Designing an antibody against a bacterial helix-turn-helix protein

How can one antibody suit a surface that is partly oily and partly polar? The target, a bacterial helix-turn-helix domain-containing protein, presents helices and loops where tryptophan, tyrosine and isoleucine lie among charged and hydroxyl-bearing side chains. A binder has to cover the nonpolar groups without leaving their polar neighbours cut off from water and unpaired.

Target sequence: MDVVHLNQKQLAARWCISEATLERWRSAGIGPKFLKLCGRVLYRQADIEAYEESCLATSTKTVAAQTSAG

Starting antibody variable domains: VH: EVQLQQSGPGLVKPSQTLSLTCAISGDSISRIGIIWNWIRQSPSRGLEWLGRTYFKFSMQNDYAVSVKSRITINPDTSKNQFSLQLNSVTPEDTAVYYCARLNAGDDGDYEIPGIDVWGQGTMVTVSS VL: QAVVTQPASVSGSPGQSITISCTGTSSDDGYMNYVSWYQQHPGKAPKLIIYEVSKRASGISYRFSGSKSGNTASLTISGLQAEDEANYYCSSDGKTISFGGGTKVTVL

Predicted starting complex, target first:
Amino acid sequence: MDVVHLNQKQLAARWCISEATLERWRSAGIGPKFLKLCGRVLYRQADIEAYEESCLATSTKTVAAQTSAG
Amino acid sequence: EVQLQQSGPGLVKPSQTLSLTCAISGDSISRIGIIWNWIRQSPSRGLEWLGRTYFKFSMQNDYAVSVKSRITINPDTSKNQFSLQLNSVTPEDTAVYYCARLNAGDDGDYEIPGIDVWGQGTMVTVSS
Amino acid sequence: QAVVTQPASVSGSPGQSITISCTGTSSDDGYMNYVSWYQQHPGKAPKLIIYEVSKRASGISYRFSGSKSGNTASLTISGLQAEDEANYYCSSDGKTISFGGGTKVTVL
């Protein structure tokens, strides 16, 4: 089975965001890790999933304050 | 309408800590795709980017190499604000300090990519 | 160290066109793909006028245009007016933001 890498268009479709947003995120260094191969940008499935994990929310109220581990 | 309101003292003695706060209204400090910056401006150095904070799993910080040993940015999501601390200041740190929003997300009617919102600026003088 | 360079000053007469250059010192592919331009009048915060090389910010006059050739971005102000007299800064936007040294525009 081949390792699936997504290109920019495929990742934009997956996340329902514009390709321009992915380009801005790469320029700003704030999105998922990516590969530059022969002038092409690819995203490894593991890096996509790591980014999705970083964006998980458990409540609509955003609280960044740390609490004691329960 | 997004507004950035700065507060903090305008006079700091050499070797002390410069401390400023930027309060955000009309947006959330933890909004994905938005980057919150501190930038300063002096006649000798022009505009100089100092660092940023943004949300990715938790708040993340990045600092300019020139100040990395002395700078701390403290985001506070519960108060929707972020502060700047610059330690061991010298007269070379005298500048107008700005907080600024950088939009890395999509174009919209009320926001555009790039640094689209600036705080009012705080003149900080480092002098004995 | 500035990563982008600008001329210190440019002047023109009312109605003329002027151009301000912004040259990147890095040859990395895409370094000058995310160039912004800011206008700053004395005592005020900078105001974004152009983003992503050539796109005008909301409410910015069509007299302002941006372009790029190679490693040099350019801001052109056509139909120069007295109110255009200000300092103009370019930036190369990435993980960090690298500002040019600024260009003072004088309307003669």
């Amino acid at each position: 089975m081949d390792v699936v890498h997504l290109n920019q268009k495929q990742l934009a479709a997956r996340w329902c965001i514009s390709e321009a947003t992915l380009e801005r995120w790469r320029s700003a260094g704030i999105g998922p890790k990516f590969l530059k191969l022969c002038g092409r940008v690819l995203y490894r499935q593991a890096d996509i999933e790591a980014y999705e994990e970083s964006c998980l929310a458990t409540s609509t109220k955003t609280v960044a304050a740390q609490t004691s581990a329960g | 309408e997004v507004q950035l309101q700065q507060s903090g003292p305008g006079l700091v003695k050499p070797s002390q800590t410069l401390s400023l706060t930027c309060a955000i209204s009309g947006d959330s400090i933890s909004r994905i795709g938005i980057i919150w910056n501190w930038i300063r401006q002096s006649p000798s150095r022009g505009l100089e980017w100092l660092g940023r904070t943004y949300f990715k799993f938790s708040m993340q910080n990045d600092y300019a190499v020139s100040v990395k040993s002395r700078i701390t940015i403290n985001p506070d999501t519960s108060k929707n604000q972020f502060s700047l601390q610059l330690n061991s200041v010298t007269p070379e740190d005298t500048a107008v300090y700005y907080c600024a929003r950088l939009n890395a997300g999509d174009d919209g009617d009320y926001e555009i990519p790039g640094i689209d919102v600036w705080g009012q600026g705080t003149m900080v003088t480092v002098s004995s | 160290q500035a990563v982008v360079t600008q001329p210190a000053s440019v002047s023109g007469s009312p109605g003329q066109s002027i151009t301000i250059s912004c040259t990147g010192t890095s040859s990395d592919d895409g370094y000058m793909n995310y160039v912004s331009w800011y206008q700053q009048h004395p005592g005020k915060a900078p105001k974004l006028i152009i983003y992503e090389v050539s796109k005008r910010a909301s409410g910015i006059s069509y007299r302002f245009s941006g372009s790029k050739s190679g490693n040099t971005a350019s801001l052109t102000i056509s139909g120069l007016q007295a109110e255009d007299e200000a300092n103009y800064y370019c930036s190369s936007d990435g993980k960090t933001i690298s500002f040019g040294g600024g260009t003072k525009v004088t309307v003669l």

All structures and binding changes here are computed predictions, not experimental observations.

The prefixes H: and L: mark the antibody's heavy and light chains, and unprefixed residues belong to the target. Numbering runs sequentially along each chain. Each variant is made from, and compared with, the best design so far, called the parent.

1. Q: H:R52, in CDR-H2, hydrogen-bonds to the backbone of A28. What does H:R52T do?

A: It is predicted to diminish binding greatly, so the parent stays. No reliable bound structure emerges, but threonine is probably too short to reach the backbone as arginine does.

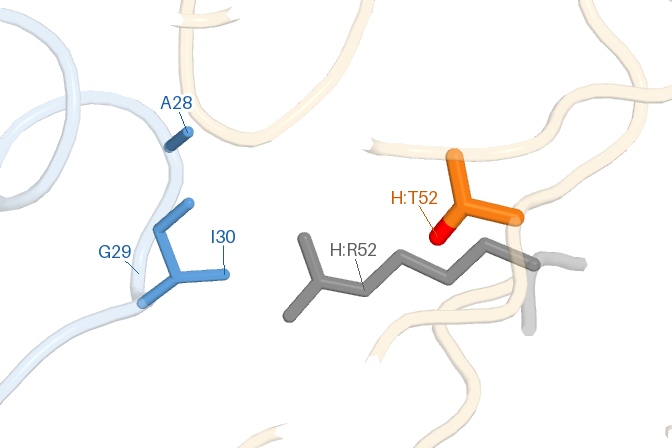
H:R52T beside A28, G29 and I30, with the old side chain gray, the new one orange and target residues blue. Here and below, any dashes link polar atoms that lie close in one sampled model; the discussion ignores those that don't recur across predictions.

2. Q: In CDR-H3, H:D106 hydrogen-bonds to S18 and T21, and its backbone also bonds to T21. How does H:D106Q fare?

A: Predicted binding is about the same, and the replacement is not kept. Glutamine gives up those bonds and rests against I17, so the new packing may offset their loss.

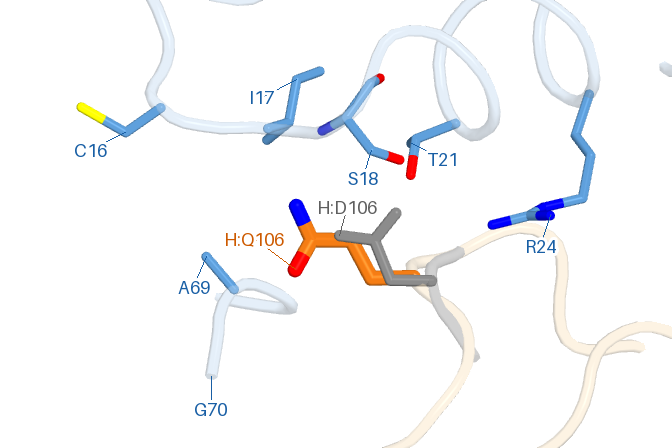
H:D106Q with I17, S18, T21 and R24.

3. Q: The backbone of neighbouring H:G105 hydrogen-bonds to R24. What if H:G105W is paired with H:D106S, replacing the aspartate that bonds to S18 and T21?

A: The pair is predicted to boost binding greatly and becomes the parent. Tryptophan lies against I17, T21 and W25, while serine touches A20 and T21 and keeps the backbone bond to T21. The antibody shifts, bringing H:F57 onto Y51 and taking H:P113 off R24. Burying nonpolar surface under the large ring is a likely benefit, though neither replacement is tested alone.

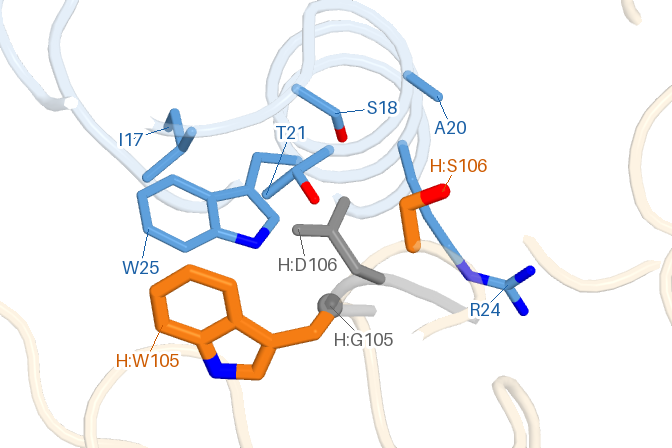
H:G105W and H:D106S with I17, A20, T21, R24 and W25.

4. Q: H:G33, in CDR-H1, grazes W25 and I30, while L:K95, in CDR-L3, shares a backbone-to-backbone hydrogen bond with S27. What follows from H:G33K with L:K95Q?

A: Predicted binding diminishes sharply, and both are dropped. The complex cannot be modelled with confidence. Lysine may crowd a space that suits glycine, but the light-chain replacement could also contribute.

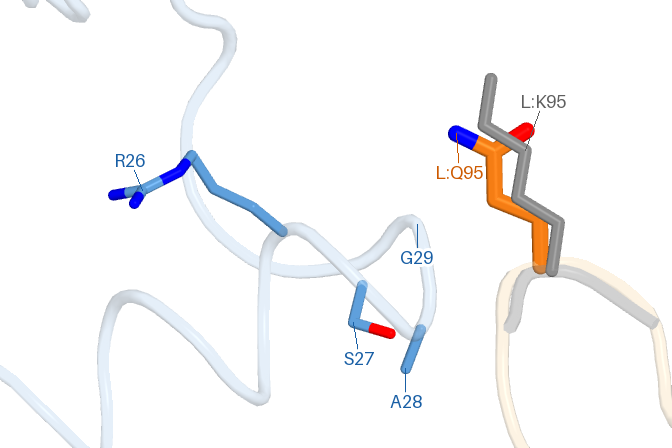
L:K95Q with R26, S27, A28 and G29.

5. Q: H:I32, in CDR-H1, sits against W25 and C55, and H:S106 against A20 and T21. What is the effect of H:I32Y plus H:S106M?

A: Together they are predicted to diminish binding, and the parent stands. Tyrosine touches Y51 and C55 and hydrogen-bonds to S54, but leaves W25. Methionine keeps serine's contacts and adds R24. Losing the packing against W25 may cost more than these additions repay.

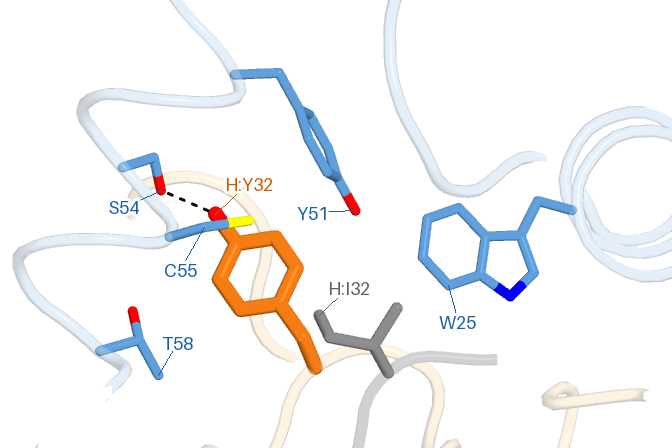
H:I32Y with W25, Y51, S54 and C55.

6. Q: Starting from those same contacts, what happens when H:I32M accompanies H:S106M?

A: Binding is predicted to hold about level, and neither is adopted. H:M32 retains W25 and C55 and also reaches Y51 and T67, while H:M106 behaves as before. Since this variant and the previous one differ only at heavy position 32, a flexible nonpolar chain seems to fit beside W25 better than tyrosine does.

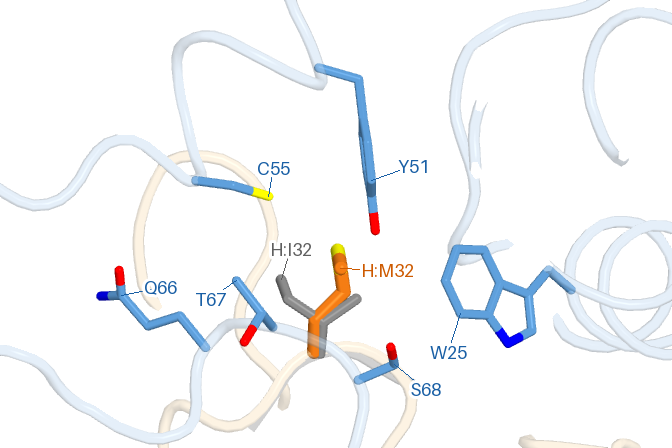
H:I32M with W25, Y51, C55 and T67.

7. Q: H:K56, in CDR-H2, hydrogen-bonds to the backbone of G31. What comes of H:K56R?

A: This replacement is predicted to boost binding and is carried forward. Arginine bonds to the backbones of both G29 and G31 and lies against I30; elsewhere, H:D107 meets I17. The charge is unchanged, so the gain probably comes from the broad guanidinium group, which can bridge backbone oxygens along this loop.

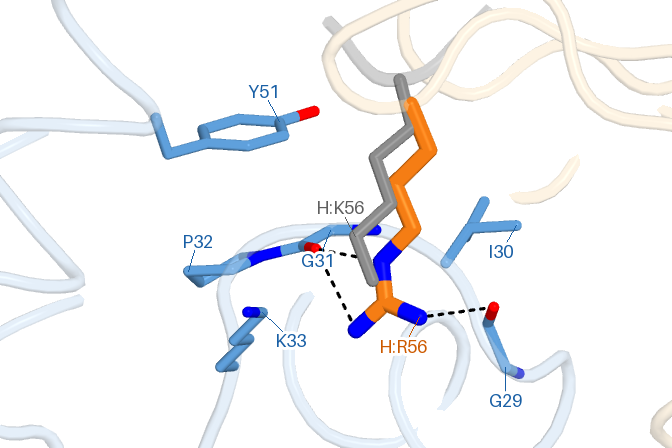
H:K56R with G29, I30, G31 and P32.

8. Q: H:I35, in CDR-H1, contacts I30, and H:L102, in CDR-H3, only brushes R24. How do H:I35F and H:L102F perform together?

A: The prediction is diminished binding, so neither stays. H:F35 touches A28 and I30, and H:F102 presses against R24, while L:Y34 loses a hydrogen bond to the R24 backbone. The bulkier rings may disturb the neighbouring fit despite adding contact.

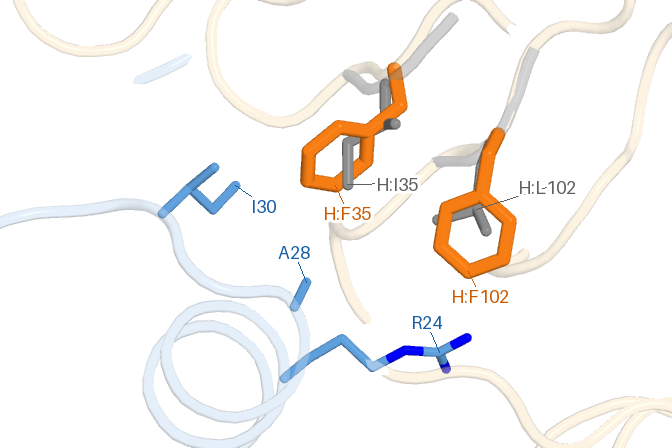
H:I35F and H:L102F with R24, A28 and I30.

9. Q: In the current parent, H:F57 of CDR-H2 rests on A50, Y51 and S54, and L:D93 of CDR-L3 forms a salt bridge with R24. What about H:F57Y with L:D93N?

A: A boost in binding is predicted, making this the new parent. Tyrosine nestles against P32, K33, A50 and Y51 and hydrogen-bonds to the backbones of K33 and D47. Asparagine loses the salt bridge and merely skims S27. In CDR-H3, H:W105 and H:S106 pick up contacts with I17 and S18 as H:D107 loses them. The tyrosine hydroxyl is a plausible source of the gain, but the two replacements' effects cannot be separated.

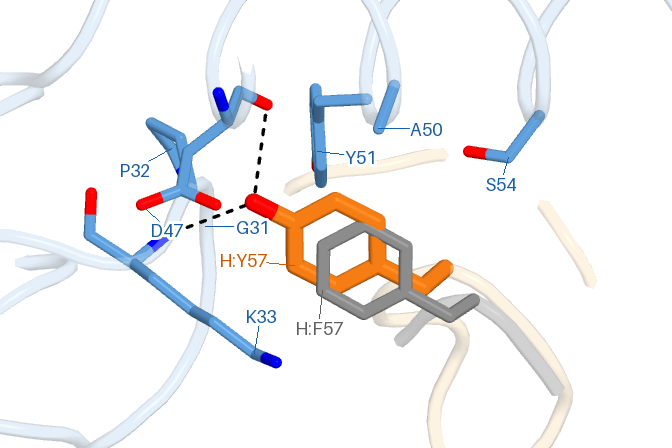
H:F57Y with P32, K33, D47, A50 and Y51.

10. Q: H:Y57 now bonds to K33 and D47, and the backbone of H:A104, in CDR-H3, bonds to W25. What results from H:Y57R plus H:A104I?

A: The combination is predicted to diminish binding severely and is discarded. With no trustworthy bound structure, the cause is uncertain. Removing the aromatic ring and crowding alanine's position are both candidates.

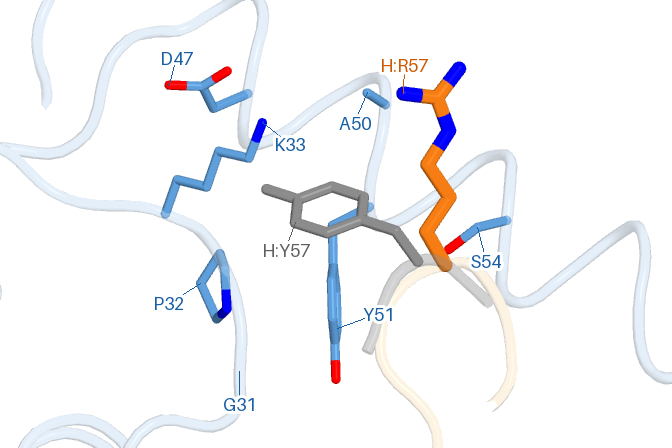
H:Y57R laid onto the parent's pose, with P32, K33, D47 and Y51.

11. Q: What does H:A104V do alone, at the position whose backbone bonds to W25?

A: It is predicted to diminish binding, so alanine remains. Valine keeps that bond and touches R24, W25, A28 and I30. However, H:S106 leaves A20, and H:D109 loses its contact with I17 and its bond to the S18 backbone. A branched side chain here may push the rest of CDR-H3 out of place.

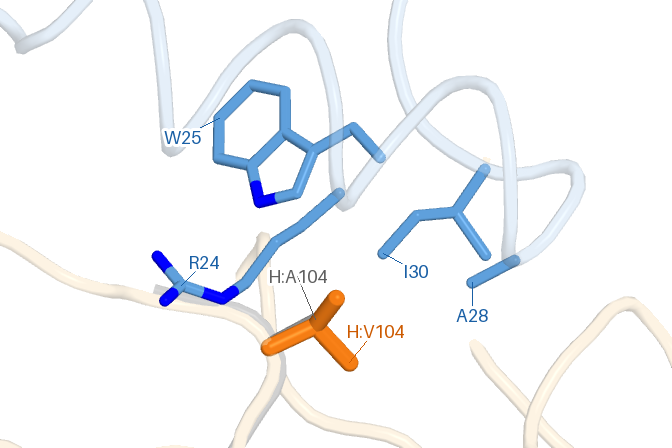
H:A104V with R24, W25, A28 and I30.

12. Q: L:Y34, in CDR-L1, lies against R24 and S27, while H:Y57 engages P32, K33, D47, A50 and Y51. Where do H:Y57R and L:Y34F lead?

A: Predicted binding is greatly diminished, and the parent is retained. Arginine touches only S54, whereas phenylalanine keeps R24 and S27 and adds E23. That points to the lost H:Y57 interactions as the likelier cause, although H:Y57R is never tested alone.

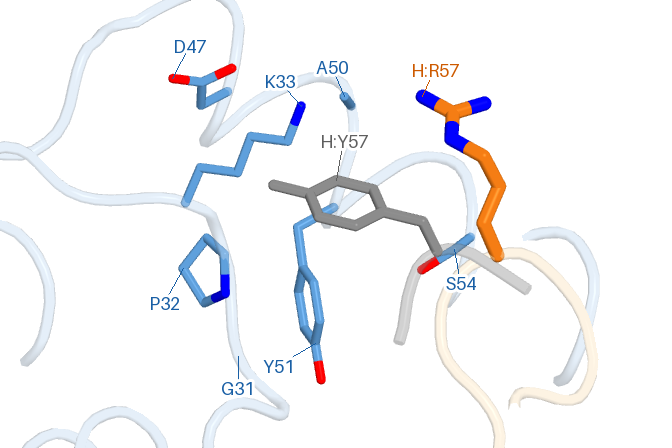
H:Y57R with K33, D47, Y51 and S54.

13. Q: H:G33 has only glancing contact with W25 and I30, and L:Y34 covers R24 and S27. What happens with H:G33R and L:Y34G?

A: These replacements are predicted to diminish binding steeply and are set aside. Arginine meets W25, but L:G34 makes no lasting contact. The antibody shifts, and H:S106 loses interactions with S18, A20 and T21. Added bulk at one position and a missing ring at the other may both unsettle the fit.

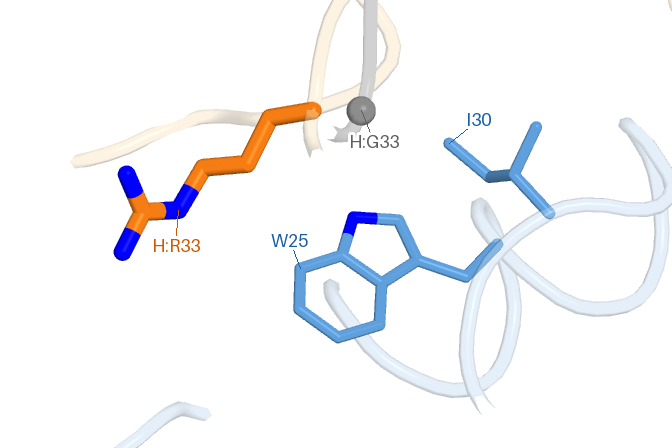
H:G33R with W25 and I30.

14. Q: How does H:G33D alone affect that same spot near W25 and I30?

A: Binding diminishes in the prediction, and glycine stays. Aspartate touches W25, but H:W105 loses I17 and W25, and H:S106 loses its bond to S18. Variants with either charge here fare worse, which suggests limited room or a cost of placing charge beside nonpolar residues.

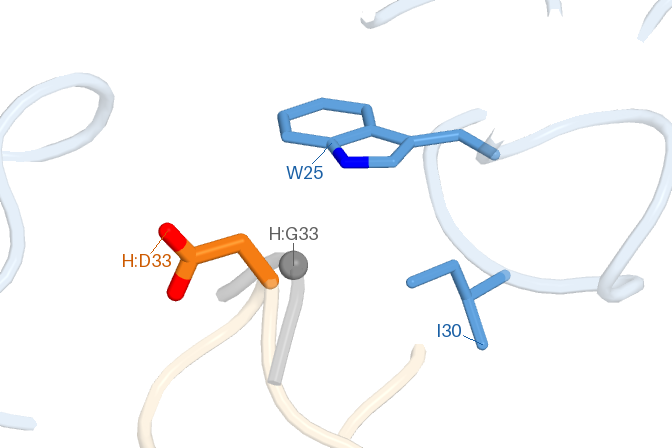
H:G33D with W25 and I30.

15. Q: L:Y34 rests against R24 and S27. What does L:Y34W change?

A: Predicted binding is essentially unchanged, so tyrosine is kept. Tryptophan holds on to R24 but not S27, and H:S106 loses a bond to the T21 backbone. An aromatic face against R24 may matter more than which ring supplies it.

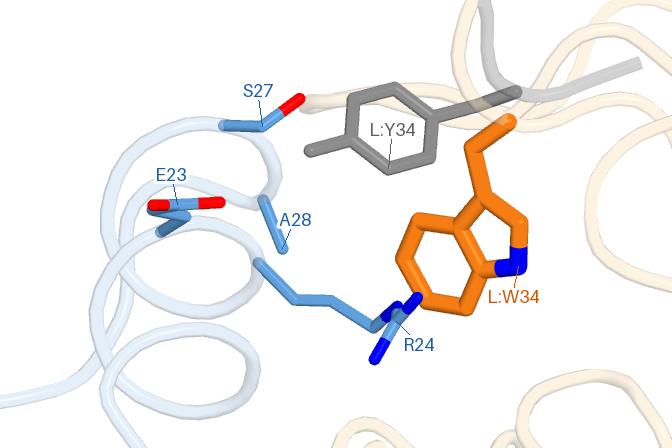
L:Y34W with E23, R24, S27 and A28.

The best design overall is variant 9, which carries H:K56R, H:F57Y, H:G105W, H:D106S and L:D93N. Together these are predicted to boost binding greatly over the start, and the interface is modelled with confidence.

Final sequence: VH: EVQLQQSGPGLVKPSQTLSLTCAISGDSISRIGIIWNWIRQSPSRGLEWLGRTYFRYSMQNDYAVSVKSRITINPDTSKNQFSLQLNSVTPEDTAVYYCARLNAWSDGDYEIPGIDVWGQGTMVTVSS VL: QAVVTQPASVSGSPGQSITISCTGTSSDDGYMNYVSWYQQHPGKAPKLIIYEVSKRASGISYRFSGSKSGNTASLTISGLQAEDEANYYCSSNGKTISFGGGTKVTVL

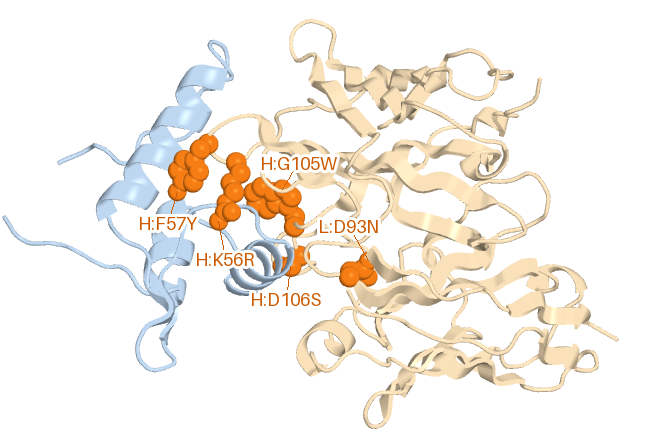
The whole final complex, with the target pale blue, the antibody pale orange and side chains that differ from the start as orange spheres.

Against this target, the predictions favor hydrogen bonds to exposed backbone combined with well-placed nonpolar packing. In CDR-H2, that means long donors at H:R52 and H:R56 to reach A28, G29 and G31, and a hydroxyl-bearing ring at H:Y57 to reach K33 and D47. In CDR-H3, they favor the large aromatic H:W105 over I17, T21 and W25, paired with the small polar H:S106, which joins H:D109 in bonding to S18 and T21. A nonpolar chain such as H:I32 suits W25, while H:I35 and H:Y54 cover I30. R24 is met by an aromatic ring at L:Y34 and an opposite charge at L:E52.

The predictions argue against shortening H:R52, putting charge at H:G33, enlarging H:A104 or replacing H:I32 with tyrosine. On the weaker evidence of paired replacements, they also discourage removing the rings of H:Y57 and L:Y34, or adding rings at H:I35 and H:L102. Extra contact at one position is worth weighing against what it displaces nearby.